# Side-chain changes in a nanobody against a DUF4219 domain-containing protein

The target, a DUF4219 domain-containing protein from asterids, has this sequence: MASNSDSQSSLIPIFDGDDYDYWKIKIRTVLRAEGLWNIVEKGFAEPEDEADLSEAELKKLESSRCQDARALSKLQMGVTKPIFTRISTASTAKEAWEILEGEFHGDEKVRSINLQSLKKDF

The binder is a nanobody that starts as: EVQLVESGGGLVQAGGSLRLSCAASGSTLSNMLSRWYRQAPGKQRELVASINSDGITNYVDSVKGRFTISRDNAENTLYLQMNSLKPEDTAVYYCWDLAFPTIPREYWGQGTQVTVSS

This is the structural model for those sequences.
Amino acid sequence: MASNSDSQSSLIPIFDGDDYDYWKIKIRTVLRAEGLWNIVEKGFAEPEDEADLSEAELKKLESSRCQDARALSKLQMGVTKPIFTRISTASTAKEAWEILEGEFHGDEKVRSINLQSLKKDF
Amino acid sequence: EVQLVESGGGLVQAGGSLRLSCAASGSTLSNMLSRWYRQAPGKQRELVASINSDGITNYVDSVKGRFTISRDNAENTLYLQMNSLKPEDTAVYYCWDLAFPTIPREYWGQGTQVTVSS
């Protein structure tokens, strides 16, 4: 893979903190085209204990862990370093997605609420 | 879309028997790992019994020989036969299923109360 941008720039849109709704649409389309959107949107069940899984069931669970890791990797590559620090605690693609949604989808509303709270304290 | 509904709980004297049922709708149990959990007052939820898609069963030691998990694929229903009940079996019992057609999905029932009087 060429390192100078052609695969990352042309395949994974980058979110730098601006225009979240624009980036969200594009990255979701990338994930959907790769068959990864369902695991980002809905997650997958991680059972508390694996001891009673059959070999076939464990293989399917491991396949889902792999799919999730692929999706999470794309989200991590799709953000700049300052944004990455906000999602670095996420262990699943769904968790990372929900962090971004919570911090940036409601950004104007959250900023407005926080500003009103600060004004009230003054 | 998948719903699990438990039934068969109630009040029973020690040494008695109950049969819990968990009827599934919206998906089939035949491709699922199924479990019964219980939660006694003031305690954490614990696994009681499981049956995987190959029909292999597992039990917590405290119920071995007394409880039997089974599944009727034609009726899409999971069962827990509870014999020789003891007061320490008093709990809310929950059915739980993990579906494996593509991405694992877990489903919980609402629970059914089992009370064993001494």

The site is a target loop running from G43 to S54, rich in acidic residues, and the helices flanking it. Both chains are numbered sequentially, without an antibody numbering scheme. The binder's CDR1 and CDR2 lie near target D52 and E57, while CDR3 covers target F44 through P47 and reaches the helices.

All structures and outcomes here come from computation, not measurement. Each variant is built on the incumbent, the best design so far, and compared with it.

## S50->A + D54->S + R105->Y

What happens with S50->A + D54->S + R105->Y? The variant ranks far lower, and no reliable pose emerges. Binder S50 hydrogen-bonds to target D52, which alanine's side chain cannot do, and binder R105 bonds to the backbone of target G43. Binder D54 only grazes target S54. Either lost bond could matter.

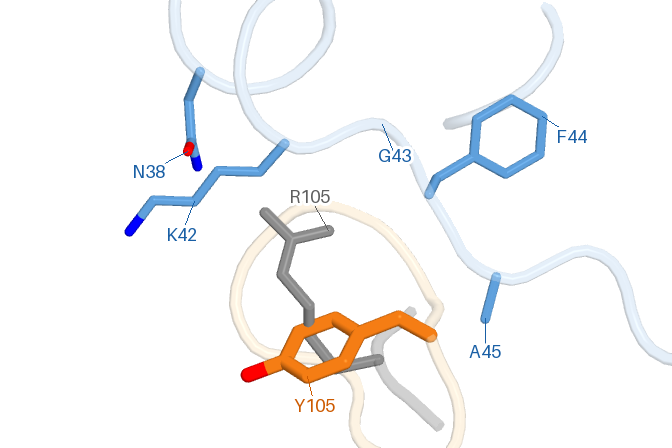
R105->Y near target K42, G43 and F44, overlaid on the earlier pose, with the old side chain gray, the new one orange and target residues blue. Only one of the repeated predictions is pictured each time, with dashes for its possible hydrogen bonds; only those that persist from model to model count as bonds in the text.

## E106->K

How does E106->K fare? It is predicted to be deleterious. Binder E106 rests against target A45, and lysine might seem suited to the acidic loop, yet the variant cannot be placed with confidence. The contacts do not explain why.

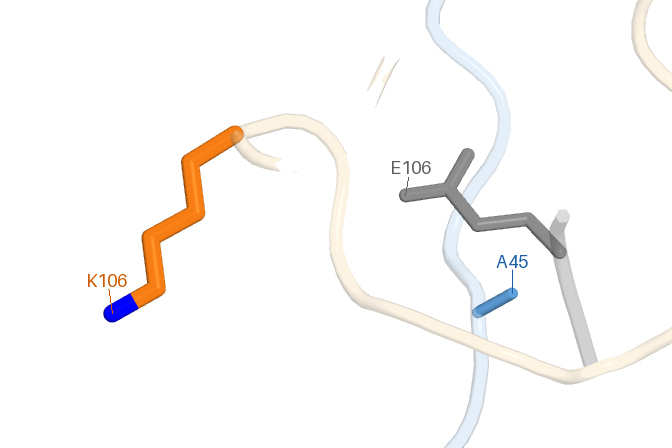
E106->K beside target A45, overlaid on the earlier pose.

## D54->N + F100->L + E106->D

And D54->N + F100->L + E106->D? This variant is far inferior by the score, with an uncertain pose. Binder F100 lies against target E57 and K60, whose long side chains offer a ring some nonpolar surface. Leucine may cover it less well, though the other changes could share the blame.

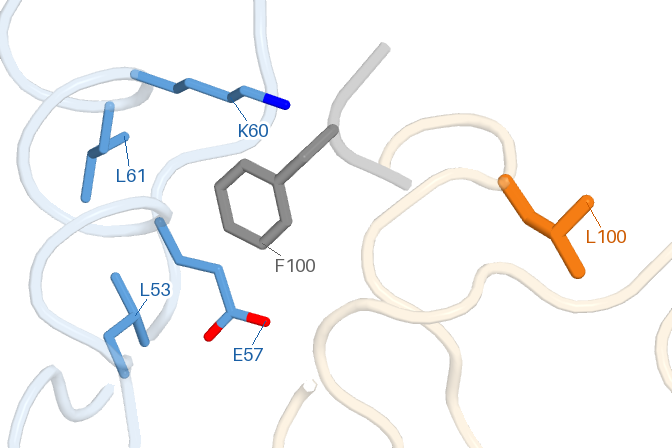
F100->L near target L53, E57 and K60, overlaid on the earlier pose.

## N52->T

What does N52->T do? It ranks far lower and leaves the pose unresolved. Binder N52 only brushes target D52, L53, S54 and E57. Asparagine's shape or amide may matter more here than such light contact suggests.

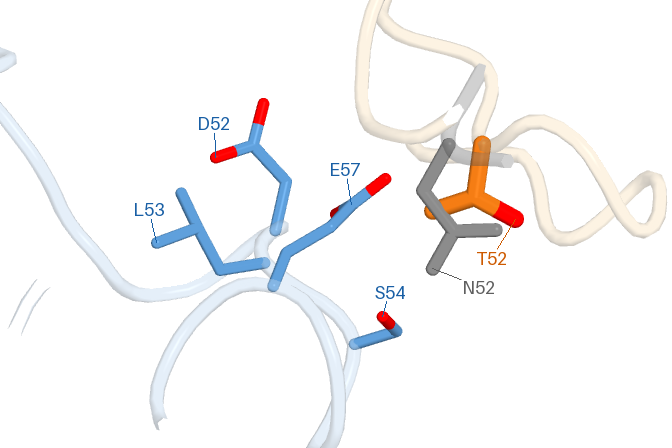
N52->T near target D52, S54 and E57, overlaid on the earlier pose.

## N52->Y + S53->V + F100->H

Where does N52->Y + S53->V + F100->H land? It is predicted to be strongly deleterious, with no dependable pose. Binder S53 bonds to target E57 through both backbone and side chain, and valine lacks the hydroxyl. The variant also adds bulk at 52 and polarity at 100, so the causes cannot be separated.

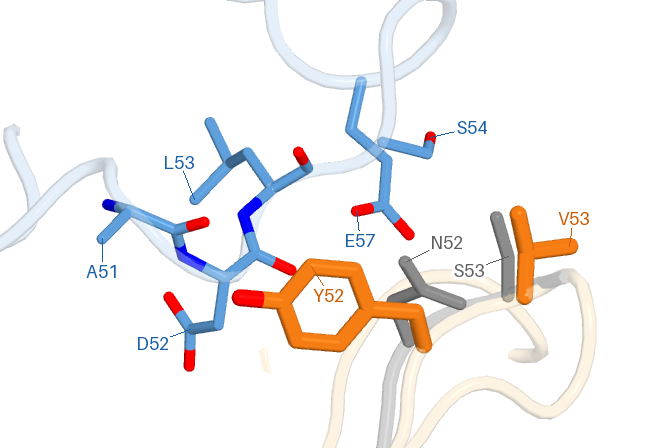
S53->V and N52->Y near target D52 and E57, overlaid on the earlier pose.

## L98->F

What about L98->F? The variant ranks higher and becomes the incumbent. Leucine at this CDR3 position meets target P47, whereas phenylalanine spreads across target A45, E46 and P47. Broader nonpolar coverage of the loop is a plausible reason.

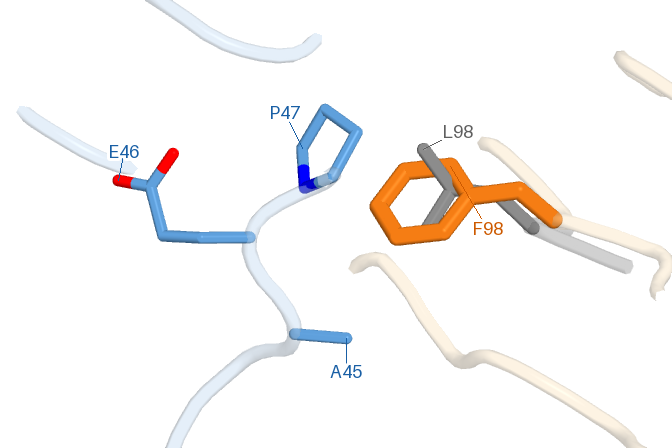
L98->F beside target A45, E46 and P47.

## E106->K with F98 present

How does E106->K do on this incumbent? It is predicted to be strongly deleterious. Again, replacing the glutamate that lies on target A45 leaves no trustworthy pose, so the ring at binder 98 does not rescue the change.

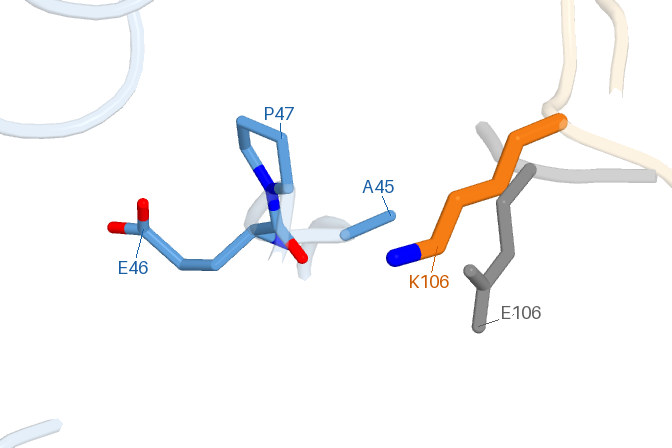
E106->K near target A45, E46 and P47, overlaid on the earlier pose.

## P101->G + R105->Q + E106->K

What comes of P101->G + R105->Q + E106->K? The variant is superior by the score and takes over as incumbent. Binder K106 now hydrogen-bonds to the backbone of target E46, and G101 grazes target S64. Binder Q105 only brushes target G43 and A45, giving up arginine's bond, and binder N52 loses a bond to the backbone of target D52.

Since lysine fares poorly alone, context evidently matters. Glycine may loosen CDR3, or removing arginine may avoid adjacent positive charges, but neither change is tested separately.

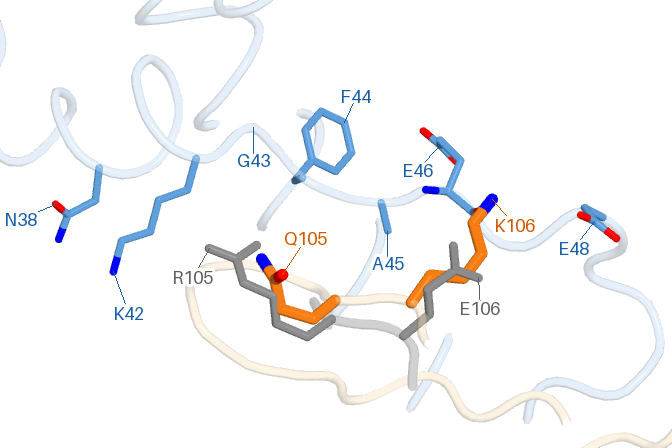
R105->Q and E106->K near target G43, A45, E46 and E48.

## N52->L + I103->L

What follows from N52->L + I103->L? The variant ranks far lower, its pose uncertain. Leucine removes the binder's amide near target D52 and reshapes the side chain at 103, which nestles against target N38, I39 and F44. The earlier result with threonine makes position 52 a suspect, without clearing 103.

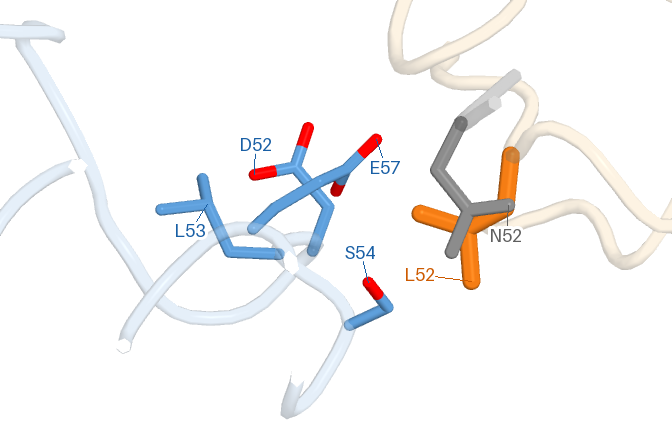
N52->L near target D52, L53 and E57, overlaid on the earlier pose.

## A99->D + T102->S

How does A99->D + T102->S compare? It is predicted to be beneficial, and both changes are kept. Binder 99 has no lasting target contact before or after, and S102 grazes target S64 and Q67 where threonine grazed S64. Elsewhere, binder Q105 gains a bond to the backbone of target G43, and K106 settles against target A45. The benefit may be indirect, through the shape of CDR3.

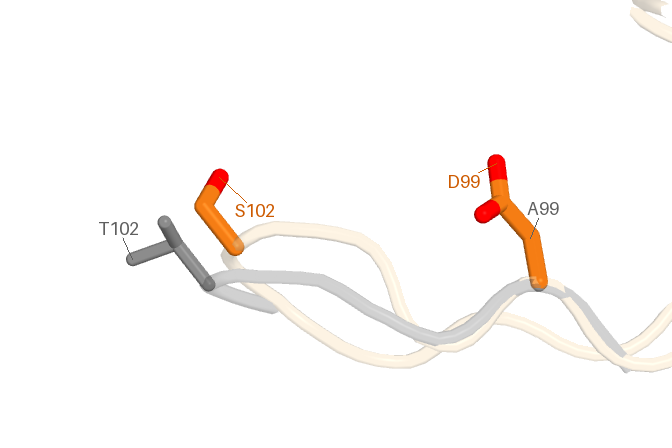
T102->S and A99->D, with no target residue close enough to draw.

## F98->G

What does F98->G bring? The variant is far inferior by the score and has no convincing pose. Glycine removes the ring covering target A45, E46 and P47 and makes the backbone more flexible. Either effect could unsettle CDR3.

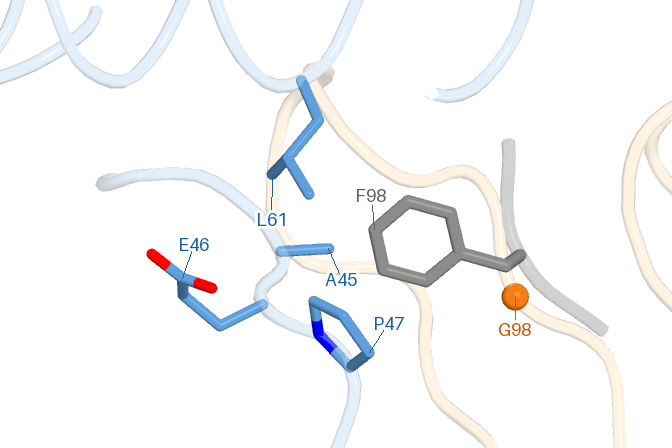
F98->G near target A45, E46 and P47.

## R35->V + F100->N

And R35->V + F100->N? This pair is predicted to be strongly deleterious, with the pose in doubt. Binder R35 forms a salt bridge with target D52 and bonds to the backbone of target P47 and D49, all beyond valine's chemistry. Asparagine also removes the binder's ring from target L53, E57 and K60.

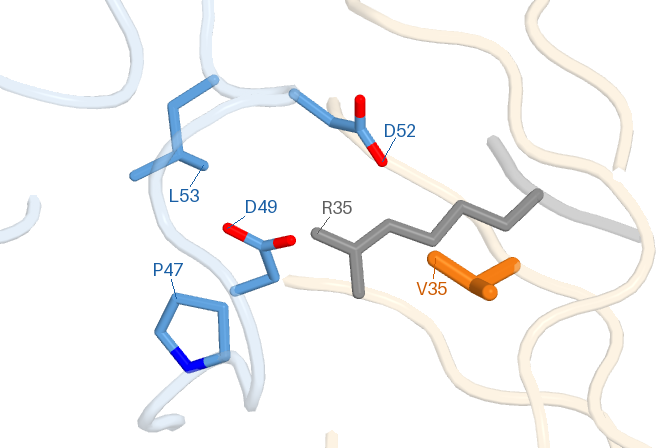
R35->V near target P47, D49 and D52.

## R35->F

What happens with R35->F alone? It ranks far lower, again without a reliable pose. Phenylalanine offers bulk but neither charge nor hydrogen-bond donors, suggesting that target D52 and the nearby backbone oxygens need arginine's polar tip.

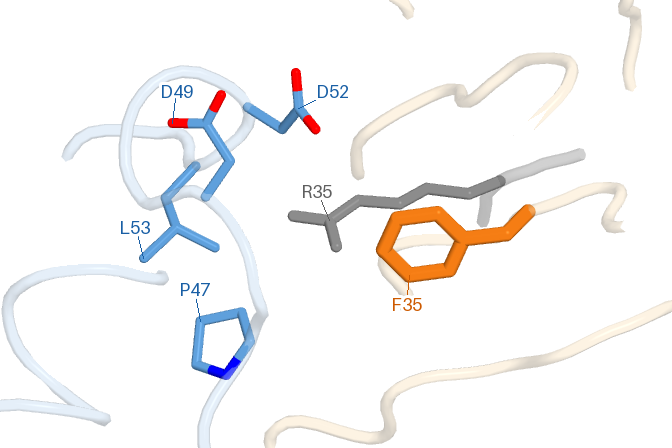
R35->F near target P47, D49 and D52.

## P104->Y + K106->V

How does P104->Y + K106->V turn out? It is far inferior by the score. Binder P104 sits against target F44 and S64 and makes a backbone-to-backbone bond with target A45, while tyrosine merely skims the loop. Valine loses binder K106's bond to target E46 and the salt bridge it has by now with target E48. Binder R35 and Q105 also lose bonds to target P47 and G43, as though the loop fits poorly throughout.

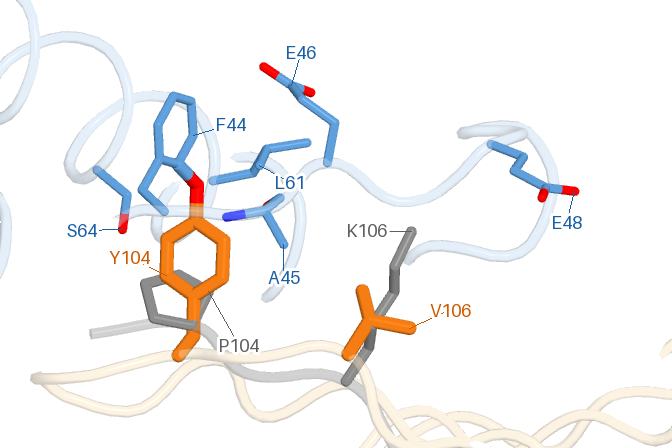
P104->Y and K106->V near target F44, A45, E46 and E48.

## F98->M

What is the effect of F98->M? The change is predicted to be beneficial and gives a new incumbent. Methionine keeps contact with target A45 and P47 but gives up E46, so coverage alone cannot explain the gain. A long, flexible nonpolar chain may fit better than either a ring or leucine.

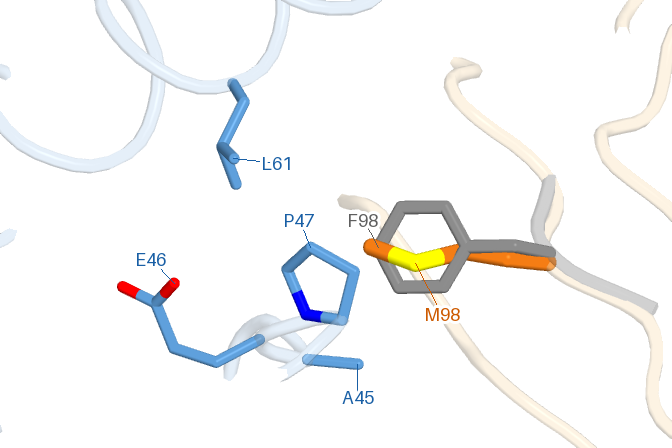
F98->M beside target A45, E46 and P47.

## Q105->N + K106->T

Where does Q105->N + K106->T stand? It ranks lower. Binder N105 loses the bond to target G43 and only grazes target A45. Binder T106 still rests on target A45 but lacks the bond to E46 and the salt bridge with E48. Both replacements are shorter, so reach may matter, along with charge.

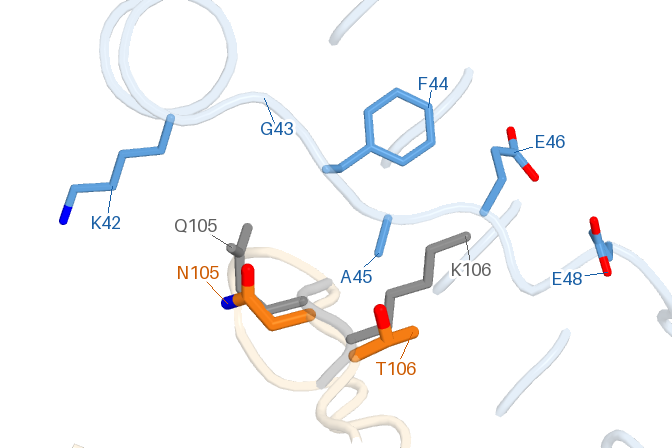
K106->T and Q105->N near target G43, A45, E46 and E48.

## D54->N + F100->K

What about D54->N + F100->K? The variant is predicted to be strongly deleterious, and its placement is uncertain. Lysine could in principle pair with target E57, but it replaces a well-seated ring and would lie near target K60. The change at binder 54, a light contact with target S54, may also contribute.

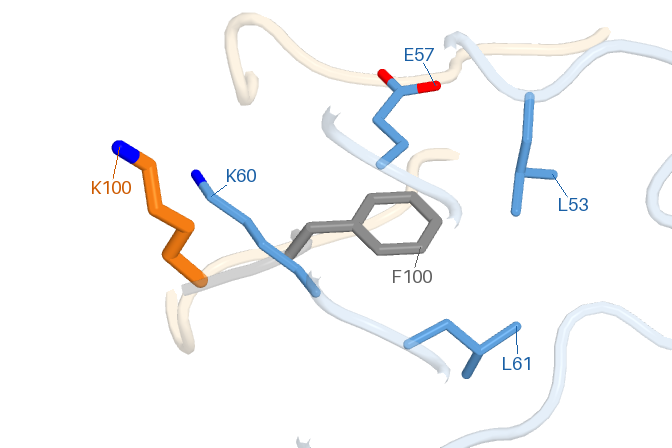
F100->K near target L53, E57 and K60, overlaid on the earlier pose.

## F100->H + K106->R

How does F100->H + K106->R fare? It ranks far lower. Histidine keeps contact with target E57 but loses L53 and K60. Arginine retains the contacts with target A45 and E46 but misses the salt bridge with E48. Keeping a ring and a positive charge is apparently not enough.

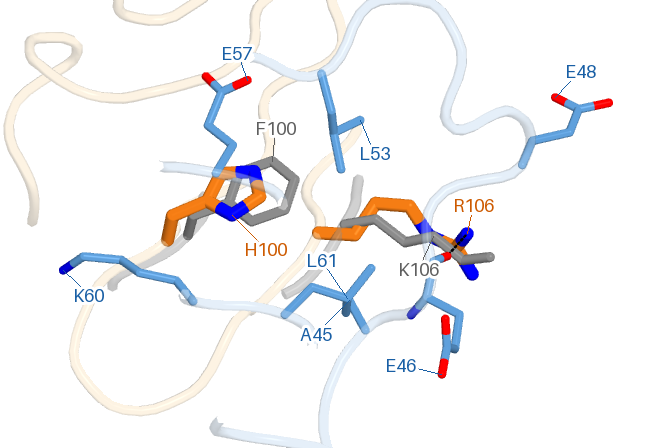
F100->H and K106->R near target L53, E57, K60 and E48.

## L33->W

What does L33->W do? It is inferior by the score. Leucine lies against target D52 and L53, and tryptophan adds target P47 and E57 plus a hydrogen bond to D52. Binder R35 gains a salt bridge with target D49, and binder W96 and K106 gain contacts with target E48. However, binder S50 stops packing against target D52, as does binder K106 against target A45. The bulky ring may displace its neighbors, though the contacts do not clearly explain the drop.

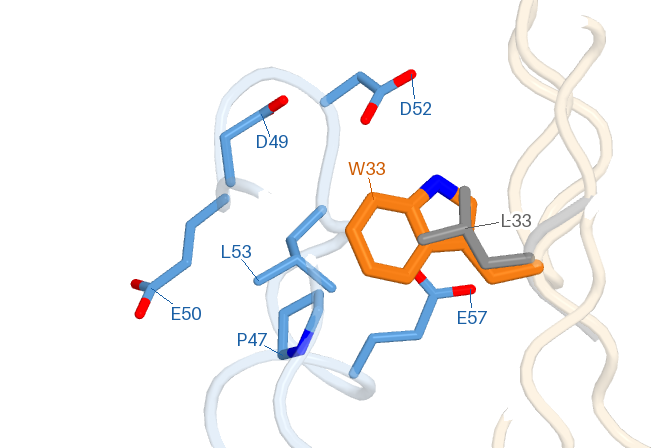
L33->W near target P47, D52, L53 and E57.

## The resulting design

The best design carries L98->M + A99->D + P101->G + T102->S + R105->Q + E106->K, all in CDR3. It ranks far higher than the start, and its interface is predicted with confidence.

Its sequence is: EVQLVESGGGLVQAGGSLRLSCAASGSTLSNMLSRWYRQAPGKQRELVASINSDGITNYVDSVKGRFTISRDNAENTLYLQMNSLKPEDTAVYYCWDMDFGSIPQKYWGQGTQVTVSS

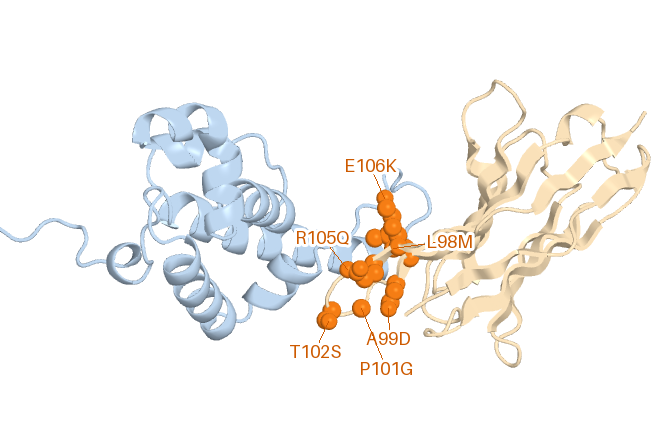
The final complex, with the target pale blue, the binder pale orange and side chains that differ from the start as orange spheres.

## What does this target want from a binder?

Around target D52 and E57, the predictions favor polar partners: arginine at binder 35, asparagine at 52, and the serines at 50 and 53, although those serines are only changed in combinations. Leucine is preferred to tryptophan at 33.

In CDR3, they favor nonpolar cover. Binder M98 lies over target A45 and P47 with W96 alongside, F100 over target L53, E57 and K60, and I103 against target N38, I39, K42 and F44. Binder P104, Q105 and K106 hydrogen-bond along the target loop's backbone, with lysine also reaching target E48. That lysine is favored only in variants that also carry G101 and Q105.

The predictions argue against removing the charge at binder 35, emptying 98, or shortening 105 and 106 together. Every variant that replaces F100 also ranks far lower, though always with other changes present. Added contacts alone do not ensure a better predicted fit.